The target, a putative anti-sigma-B factor antagonist from Legionella: MKINAFKPSSEMTFSTVQVDRERLVKYVRETTGDVIKLDLSEVTHCDSAGLALLIEAKRLSTQRSKVCQVEDMPKAVHALAEFCGVDGILNKNEINPM

The starting binder, an 85-residue helical minibinder: LEELYEELENLSDELEDLADEFFEEAEEGEEEEYLSFFYYIAFLHKYASRGPARERAEKNFGSEELKSILETEIEVAKEAIAALQ

Here is the predicted structure of the unmutated complex.
Amino acid sequence: MKINAFKPSSEMTFSTVQVDRERLVKYVRETTGDVIKLDLSEVTHCDSAGLALLIEAKRLSTQRSKVCQVEDMPKAVHALAEFCGVDGILNKNEINPM
Amino acid sequence: LEELYEELENLSDELEDLADEFFEEAEEGEEEEYLSFFYYIAFLHKYASRGPARERAEKNFGSEELKSILETEIEVAKEAIAALQ
């Protein structure tokens, strides 16, 4: 059995977010280690619903005393995070909203 | 460009108000969690429209790039509002 990162859909958008949220909740609940890894390497499209999913991932991890690590954030996600002013929060292991 | 930011902020207010109406009638658990995503979207749009984030975006993005982002996010807000109606 391998320890795997969570991979959202390649489109992190309003149309896909509820399915990905259900998958995320299950992943966080079933992960036995202290680290939740989000692998964004395959993400090609992102809107604010996708950012909300990332924020939820950090919140759920904190509720379970786990550290959430976001890996391989693509340009599309980074640009949108900058647009919304949350890029600092999403690049850290801790949530610190401004 | 000002018009797009104003529309996004207005839609974020509408989305938050609509989510509040559903929250007053929501059952605990499943419905509250469903609504949390709508609140996140609304808050992200409010943050995007506020001074520091907006000022940085206007400096960091070209006008056409920023317009494209705003138009996309306006459509997201409209989809979110429609989902709660």
């Amino acid at each position: 059995m391998k320890i795997n990162a969570f991979k959202p859909s390649s489109e992190m958008t309003f149309s896909t977010v509820q399915v990905d949220r259900e998958r995320l909740v299950k992943y966080v609940r079933e992960t036995t280690g202290d680290v939740i890894k989000l692998d964004l390497s395959e993400v090609t499209h992102c809107d604010s619903a996708g950012l909300a999913l990332l924020i939820e991932a950090k919140r759920l991890s904190t509720q379970r005393s786990k550290v959430c690590q976001v890996e391989d954030m693509p340009k599309a996600v980074h640009a949108l995070a900058e647009f919304c002013g949350v890029d600092g929060i999403l690049n850290k292991n801790e949530i610190n909203p401004m | 460009l000002e018009e797009l930011y104003e529309e996004l902020e207005n839609l974020s207010d509408e989305l938050e108000d609509l989510a509040d109406e559903f929250f007053e009638e929501a059952e605990e658990g499943e419905e509250e969690e469903y609504l949390s995503f709508f609140y996140y979207i609304a808050f992200l749009h409010k943050y995007a429209s506020r001074g520091p984030a907006r000022e940085r975006a206007e400096k960091n993005f070209g006008s056409e790039e920023l317009k494209s982002i705003l138009e996309t996010e306006i459509e997201v807000a409209k989809e979110a509002i429609a989902a709660l109606q």

The site is mostly helical. The target offers a nonpolar patch around A52, I55, L80, F83 and C84, a loop bearing F14, and polar side chains including R21, S48, E56 and R59. The binder meets it chiefly with helices 2 and 4. All structures and binding outcomes here are computed, not measured.

## Trial 1: E79→K

What does reversing a charge on binder helix 4 do?

Result: Predicted affinity is about the same. Lysine rests against target F14 as glutamate does, probably through the carbon stem both share. Binder Y40 loses its hydrogen bond to target E56. The starting design remains the running best.

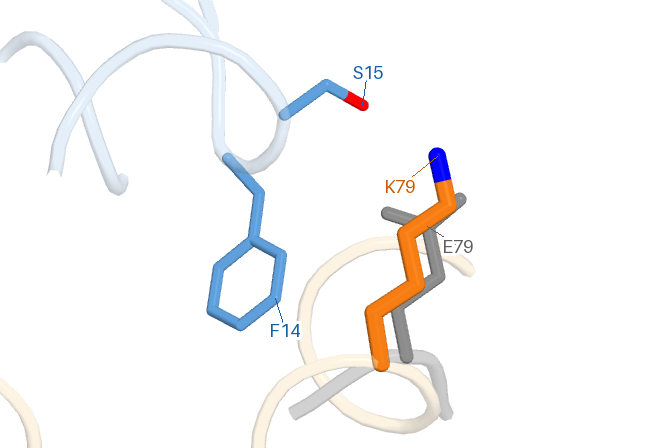
E79→K beside target F14 and S15, with the old side chain gray, the new one orange and target residues blue. Dashes in these pictures mark polar contacts in a single prediction; some don't hold up in repeat predictions, and the text doesn't count them.

## Trial 2: E25→K

How does the same reversal fare on helix 1?

Result: It is computed to be neutral and is not kept. Neither side chain makes steady contact with the target.

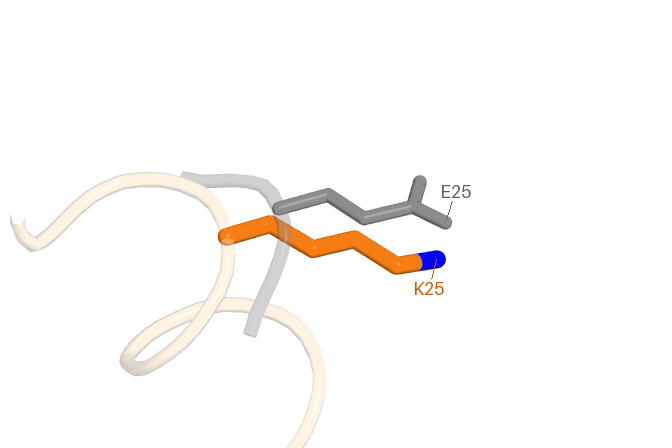
E25→K, with no target residue near enough to draw.

## Trial 3: S36→R

What if a small serine on helix 2 becomes a long, positive arginine?

Result: The edit is predicted to strengthen binding. Serine has no steady target contact, whereas arginine forms a salt bridge with target E56 and packs against target R59. The bridge seems to outweigh both the like charge of R59 and two losses: binder Y40's hydrogen bond to R59 and binder L44's packing on target L51. This design becomes the running best.

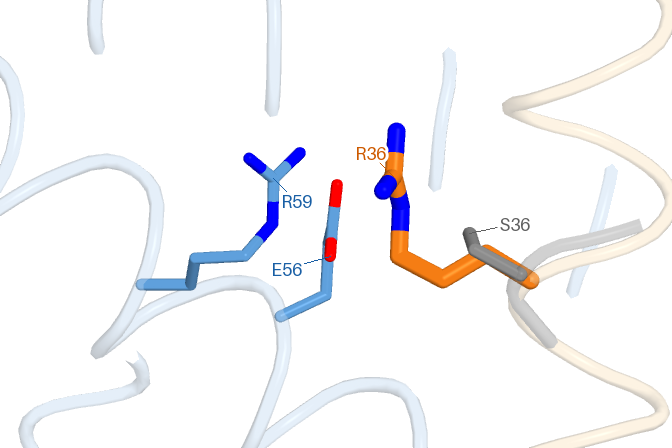
S36→R with target E56 and R59.

## Trial 4: E79→K

With R36 in place, how does lysine at 79 fare?

Result: Again, predicted affinity hardly moves. Lysine preserves the packing on target F14, while binder A83 loses its own contact with that ring. E79 stays.

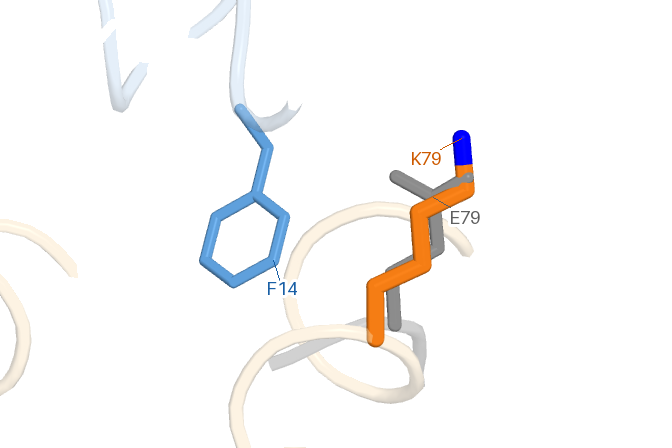
E79→K with target F14.

## Trial 5: E73→D

What happens when a glutamate on helix 4 is shortened by one carbon?

Result: Predicted affinity decreases sharply, so E73 stays. Glutamate hydrogen-bonds to both the side chain and backbone of target S48 and packs on target L80. Aspartate only grazes target S48 and F83, apparently too short for those bonds despite its identical charge. Binder R36 also loses its salt bridge.

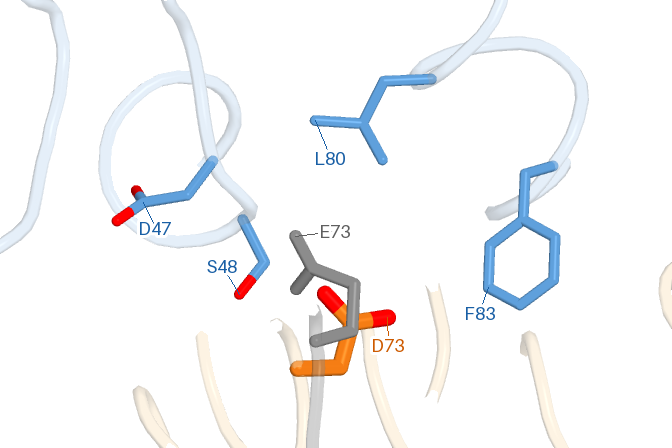
E73→D with target D47, S48, L80 and F83.

## Trial 6: H45→Y

How does tyrosine compare with histidine on helix 2?

Result: The swap is computed to be unfavorable and is dropped. Tyrosine still hydrogen-bonds to target S48 and adds packing there, so its own contacts do not explain the decline. The cost may lie elsewhere: binder R36 loses its bridge to target E56, and binder E33 now sits near that like charge.

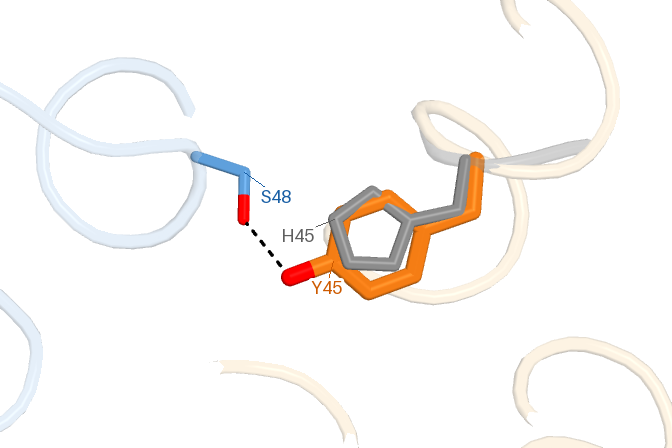
H45→Y with target S48.

## Trial 7: F38→E

What comes of trading an aromatic ring on helix 2 for an acid?

Result: Predicted affinity is much lower, and F38 is retained. Phenylalanine packs on target F14, but glutamate finds no steady partner. Binder F37 also loses contact with target E56. Pairing the two nonpolar rings probably shields both from water, which a carboxylate does poorly.

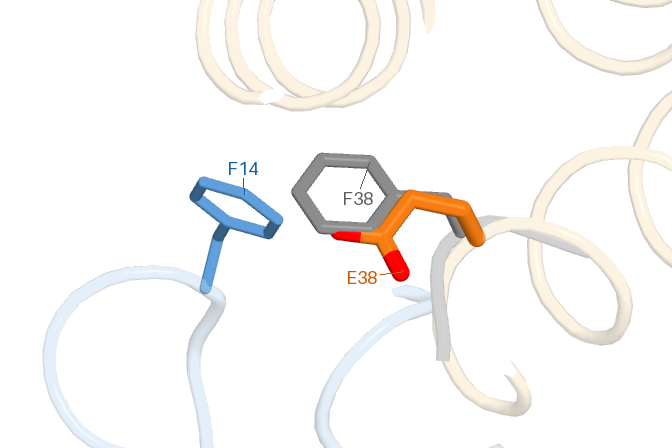
F38→E with target F14.

## Trial 8: F37→M

And if the neighboring phenylalanine becomes methionine?

Result: Predicted affinity increases. Methionine keeps the ring's contacts with target V17, R21, A52 and E56, giving up L53 and adding Q18. Binder Y34 gains a backbone hydrogen bond to Q18, and binder L44 regains target L51. A flexible nonpolar chain may let helix 2 settle more closely. The running best now carries R36 and M37.

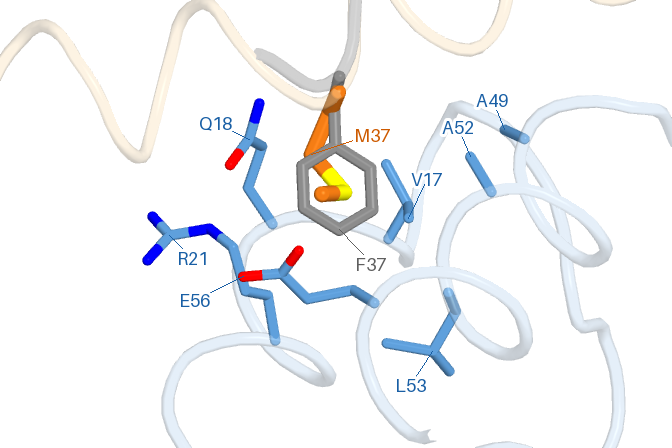
F37→M with target V17, Q18, R21, A49, A52, L53 and E56.

## Trial 9: R36→D

What does a negative charge do at position 36?

Result: It is predicted to weaken binding, so R36 stays. Arginine's salt bridge to target E56 gives way to a like-charge pairing, and its packing on target R59 disappears. Binder Y40 recovers its hydrogen bond to R59, apparently too little to compensate.

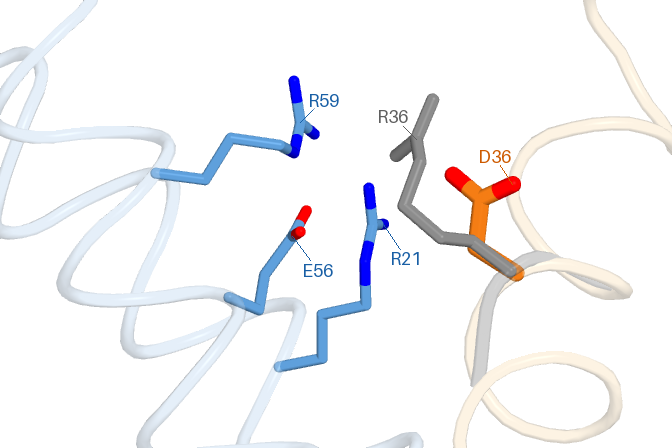
R36→D with target R21, E56 and R59.

## Trial 10: E65→D

How does shortening another glutamate on helix 4 play out?

Result: Predicted affinity is essentially unchanged, and the edit is set aside. Glutamate only brushes target A79, so little seems lost when aspartate makes no steady contact.

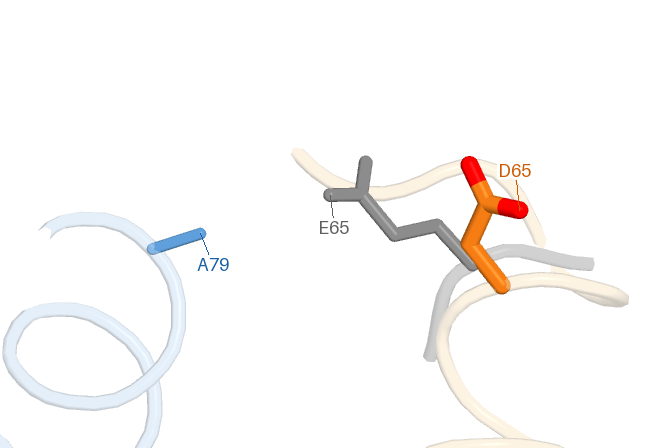
E65→D with target A79.

## Trial 11: F61→R

What follows when a phenylalanine in a binder loop becomes arginine?

Result: The exchange is computed to be about even, and F61 stays. The ring packs on target A79, E82 and F83. Arginine still packs on A79, hydrogen-bonds to its backbone and forms a salt bridge with E82, but leaves F83. The polar gains plausibly offset the lost packing.

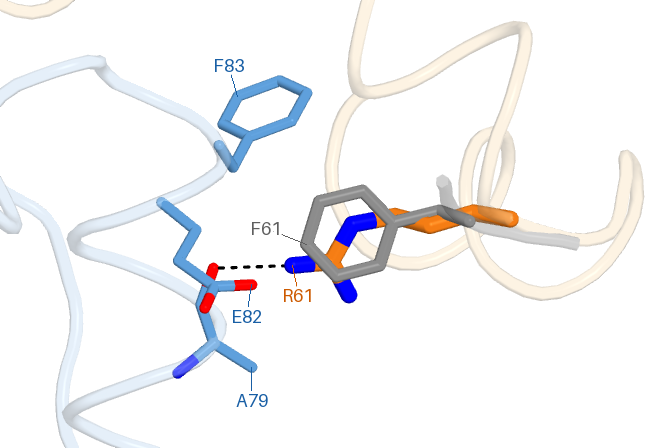
F61→R with target A79, E82 and F83.

## Trial 12: I41→R

What about arginine in place of an isoleucine on helix 2?

Result: This is predicted to weaken binding greatly, so I41 remains. Both side chains touch target F14 and A49, but arginine brings a charge to these nonpolar neighbors with no acidic partner. It may also displace the helix, since binder Y34 and M37 lose their contacts with target Q18, and binder R36 loses its salt bridge.

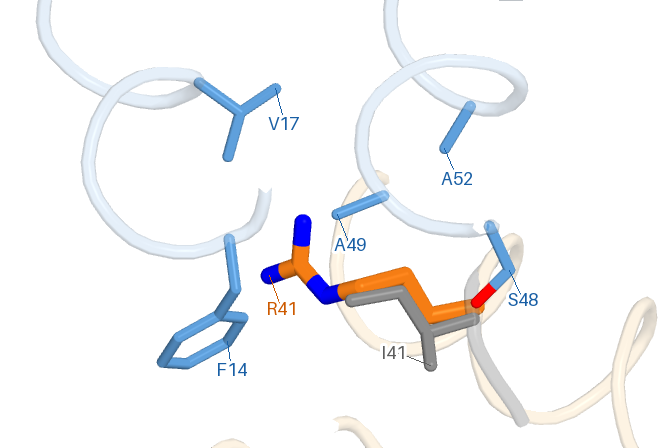
I41→R with target F14, V17, S48, A49 and A52.

## Trial 13: A53→L

What does extra nonpolar bulk on helix 3 do?

Result: Predicted affinity stays level, and the edit is not carried forward. Alanine skims target F83, C84 and G85, while leucine packs on G85. That gain may be canceled as binder L44 loses target L51 and binder A48 loses target C84.

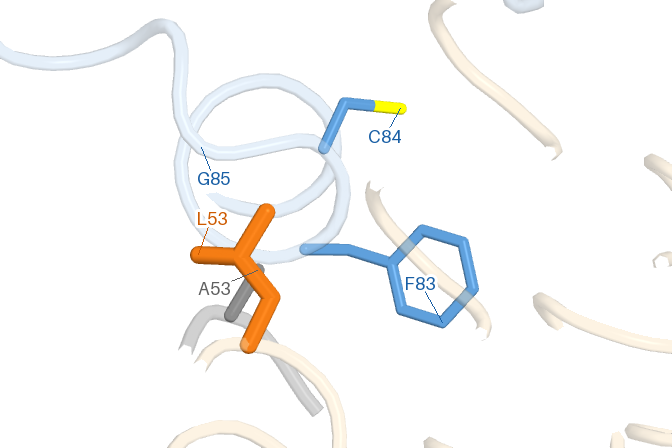
A53→L with target F83, C84 and G85.

## Trial 14: E79→L

How does an uncharged side chain fare at 79?

Result: There is no clear change in predicted affinity, so E79 stays. Leucine packs on target F14 just as glutamate and lysine do, suggesting that charge matters little here.

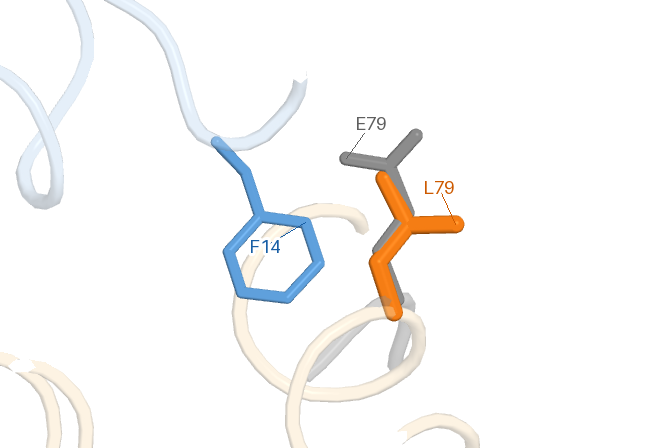
E79→L with target F14.

## Trial 15: E73→P

What happens with proline at 73?

Result: The edit is computed to be strongly unfavorable and is discarded. Like aspartate, proline loses the hydrogen bonds to target S48 and the packing on target L80, making only faint contact with S48 and F83. It may strain helix 4 too, but the shared losses point to glutamate's reach and hydrogen bonding.

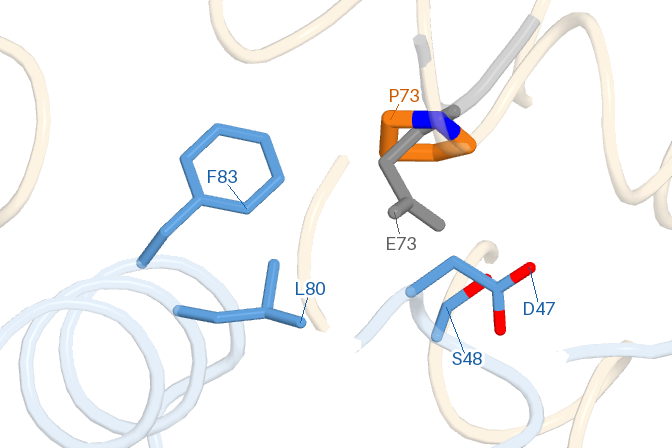
E73→P with target D47, S48, L80 and F83.

## Trial 16: T72→N

What if a threonine on helix 4 becomes asparagine?

Result: Predicted affinity holds steady, and T72 stays. Threonine has no stable target contact, and asparagine merely brushes target D47.

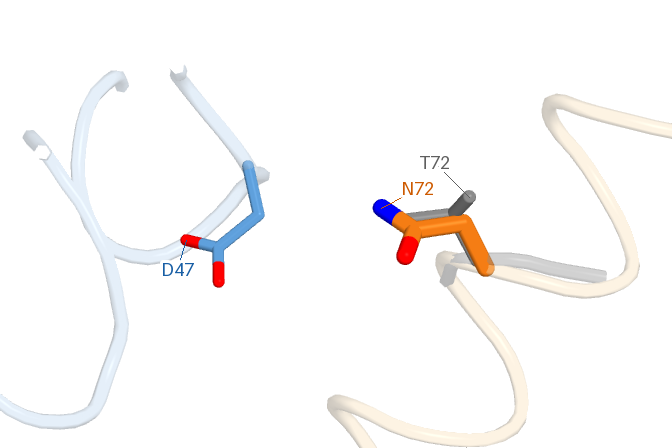
T72→N with target D47.

## What this target wants

The best design overall carries S36→R and F37→M. Its interface is confidently modelled, and its predicted affinity is much higher than the starting binder's.

Final sequence: LEELYEELENLSDELEDLADEFFEEAEEGEEEEYLRMFYYIAFLHKYASRGPARERAEKNFGSEELKSILETEIEVAKEAIAALQ

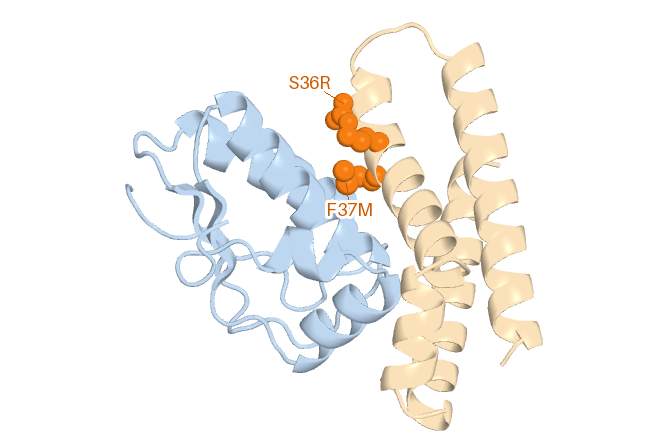
The final complex, with the target pale blue, the binder pale orange and the side chains that differ from the start as orange spheres.

The predictions favor nonpolar side chains against target F14, supplied by binder F38 and I41, and flexible methionine at 37 between target V17 and A52. They also favor precise polar partners: glutamate at binder 73 and histidine over tyrosine at 45, both for target S48, and arginine at 36 for target E56.

Binder Y40 and L44 cover target I55, while binder Y5, A48, L66, I69 and L70 surround target F83. Binder E33 and R56 form salt bridges with target R21 and D87. These contacts are present from start to finish, though no edit tests them directly.

Binder positions 25, 53, 61, 65, 72 and 79 tolerate the substitutions tried, without predicted gain. The predictions argue against an acid at 36 or 38, arginine at 41, and a side chain at 73 that cannot hydrogen-bond to target S48.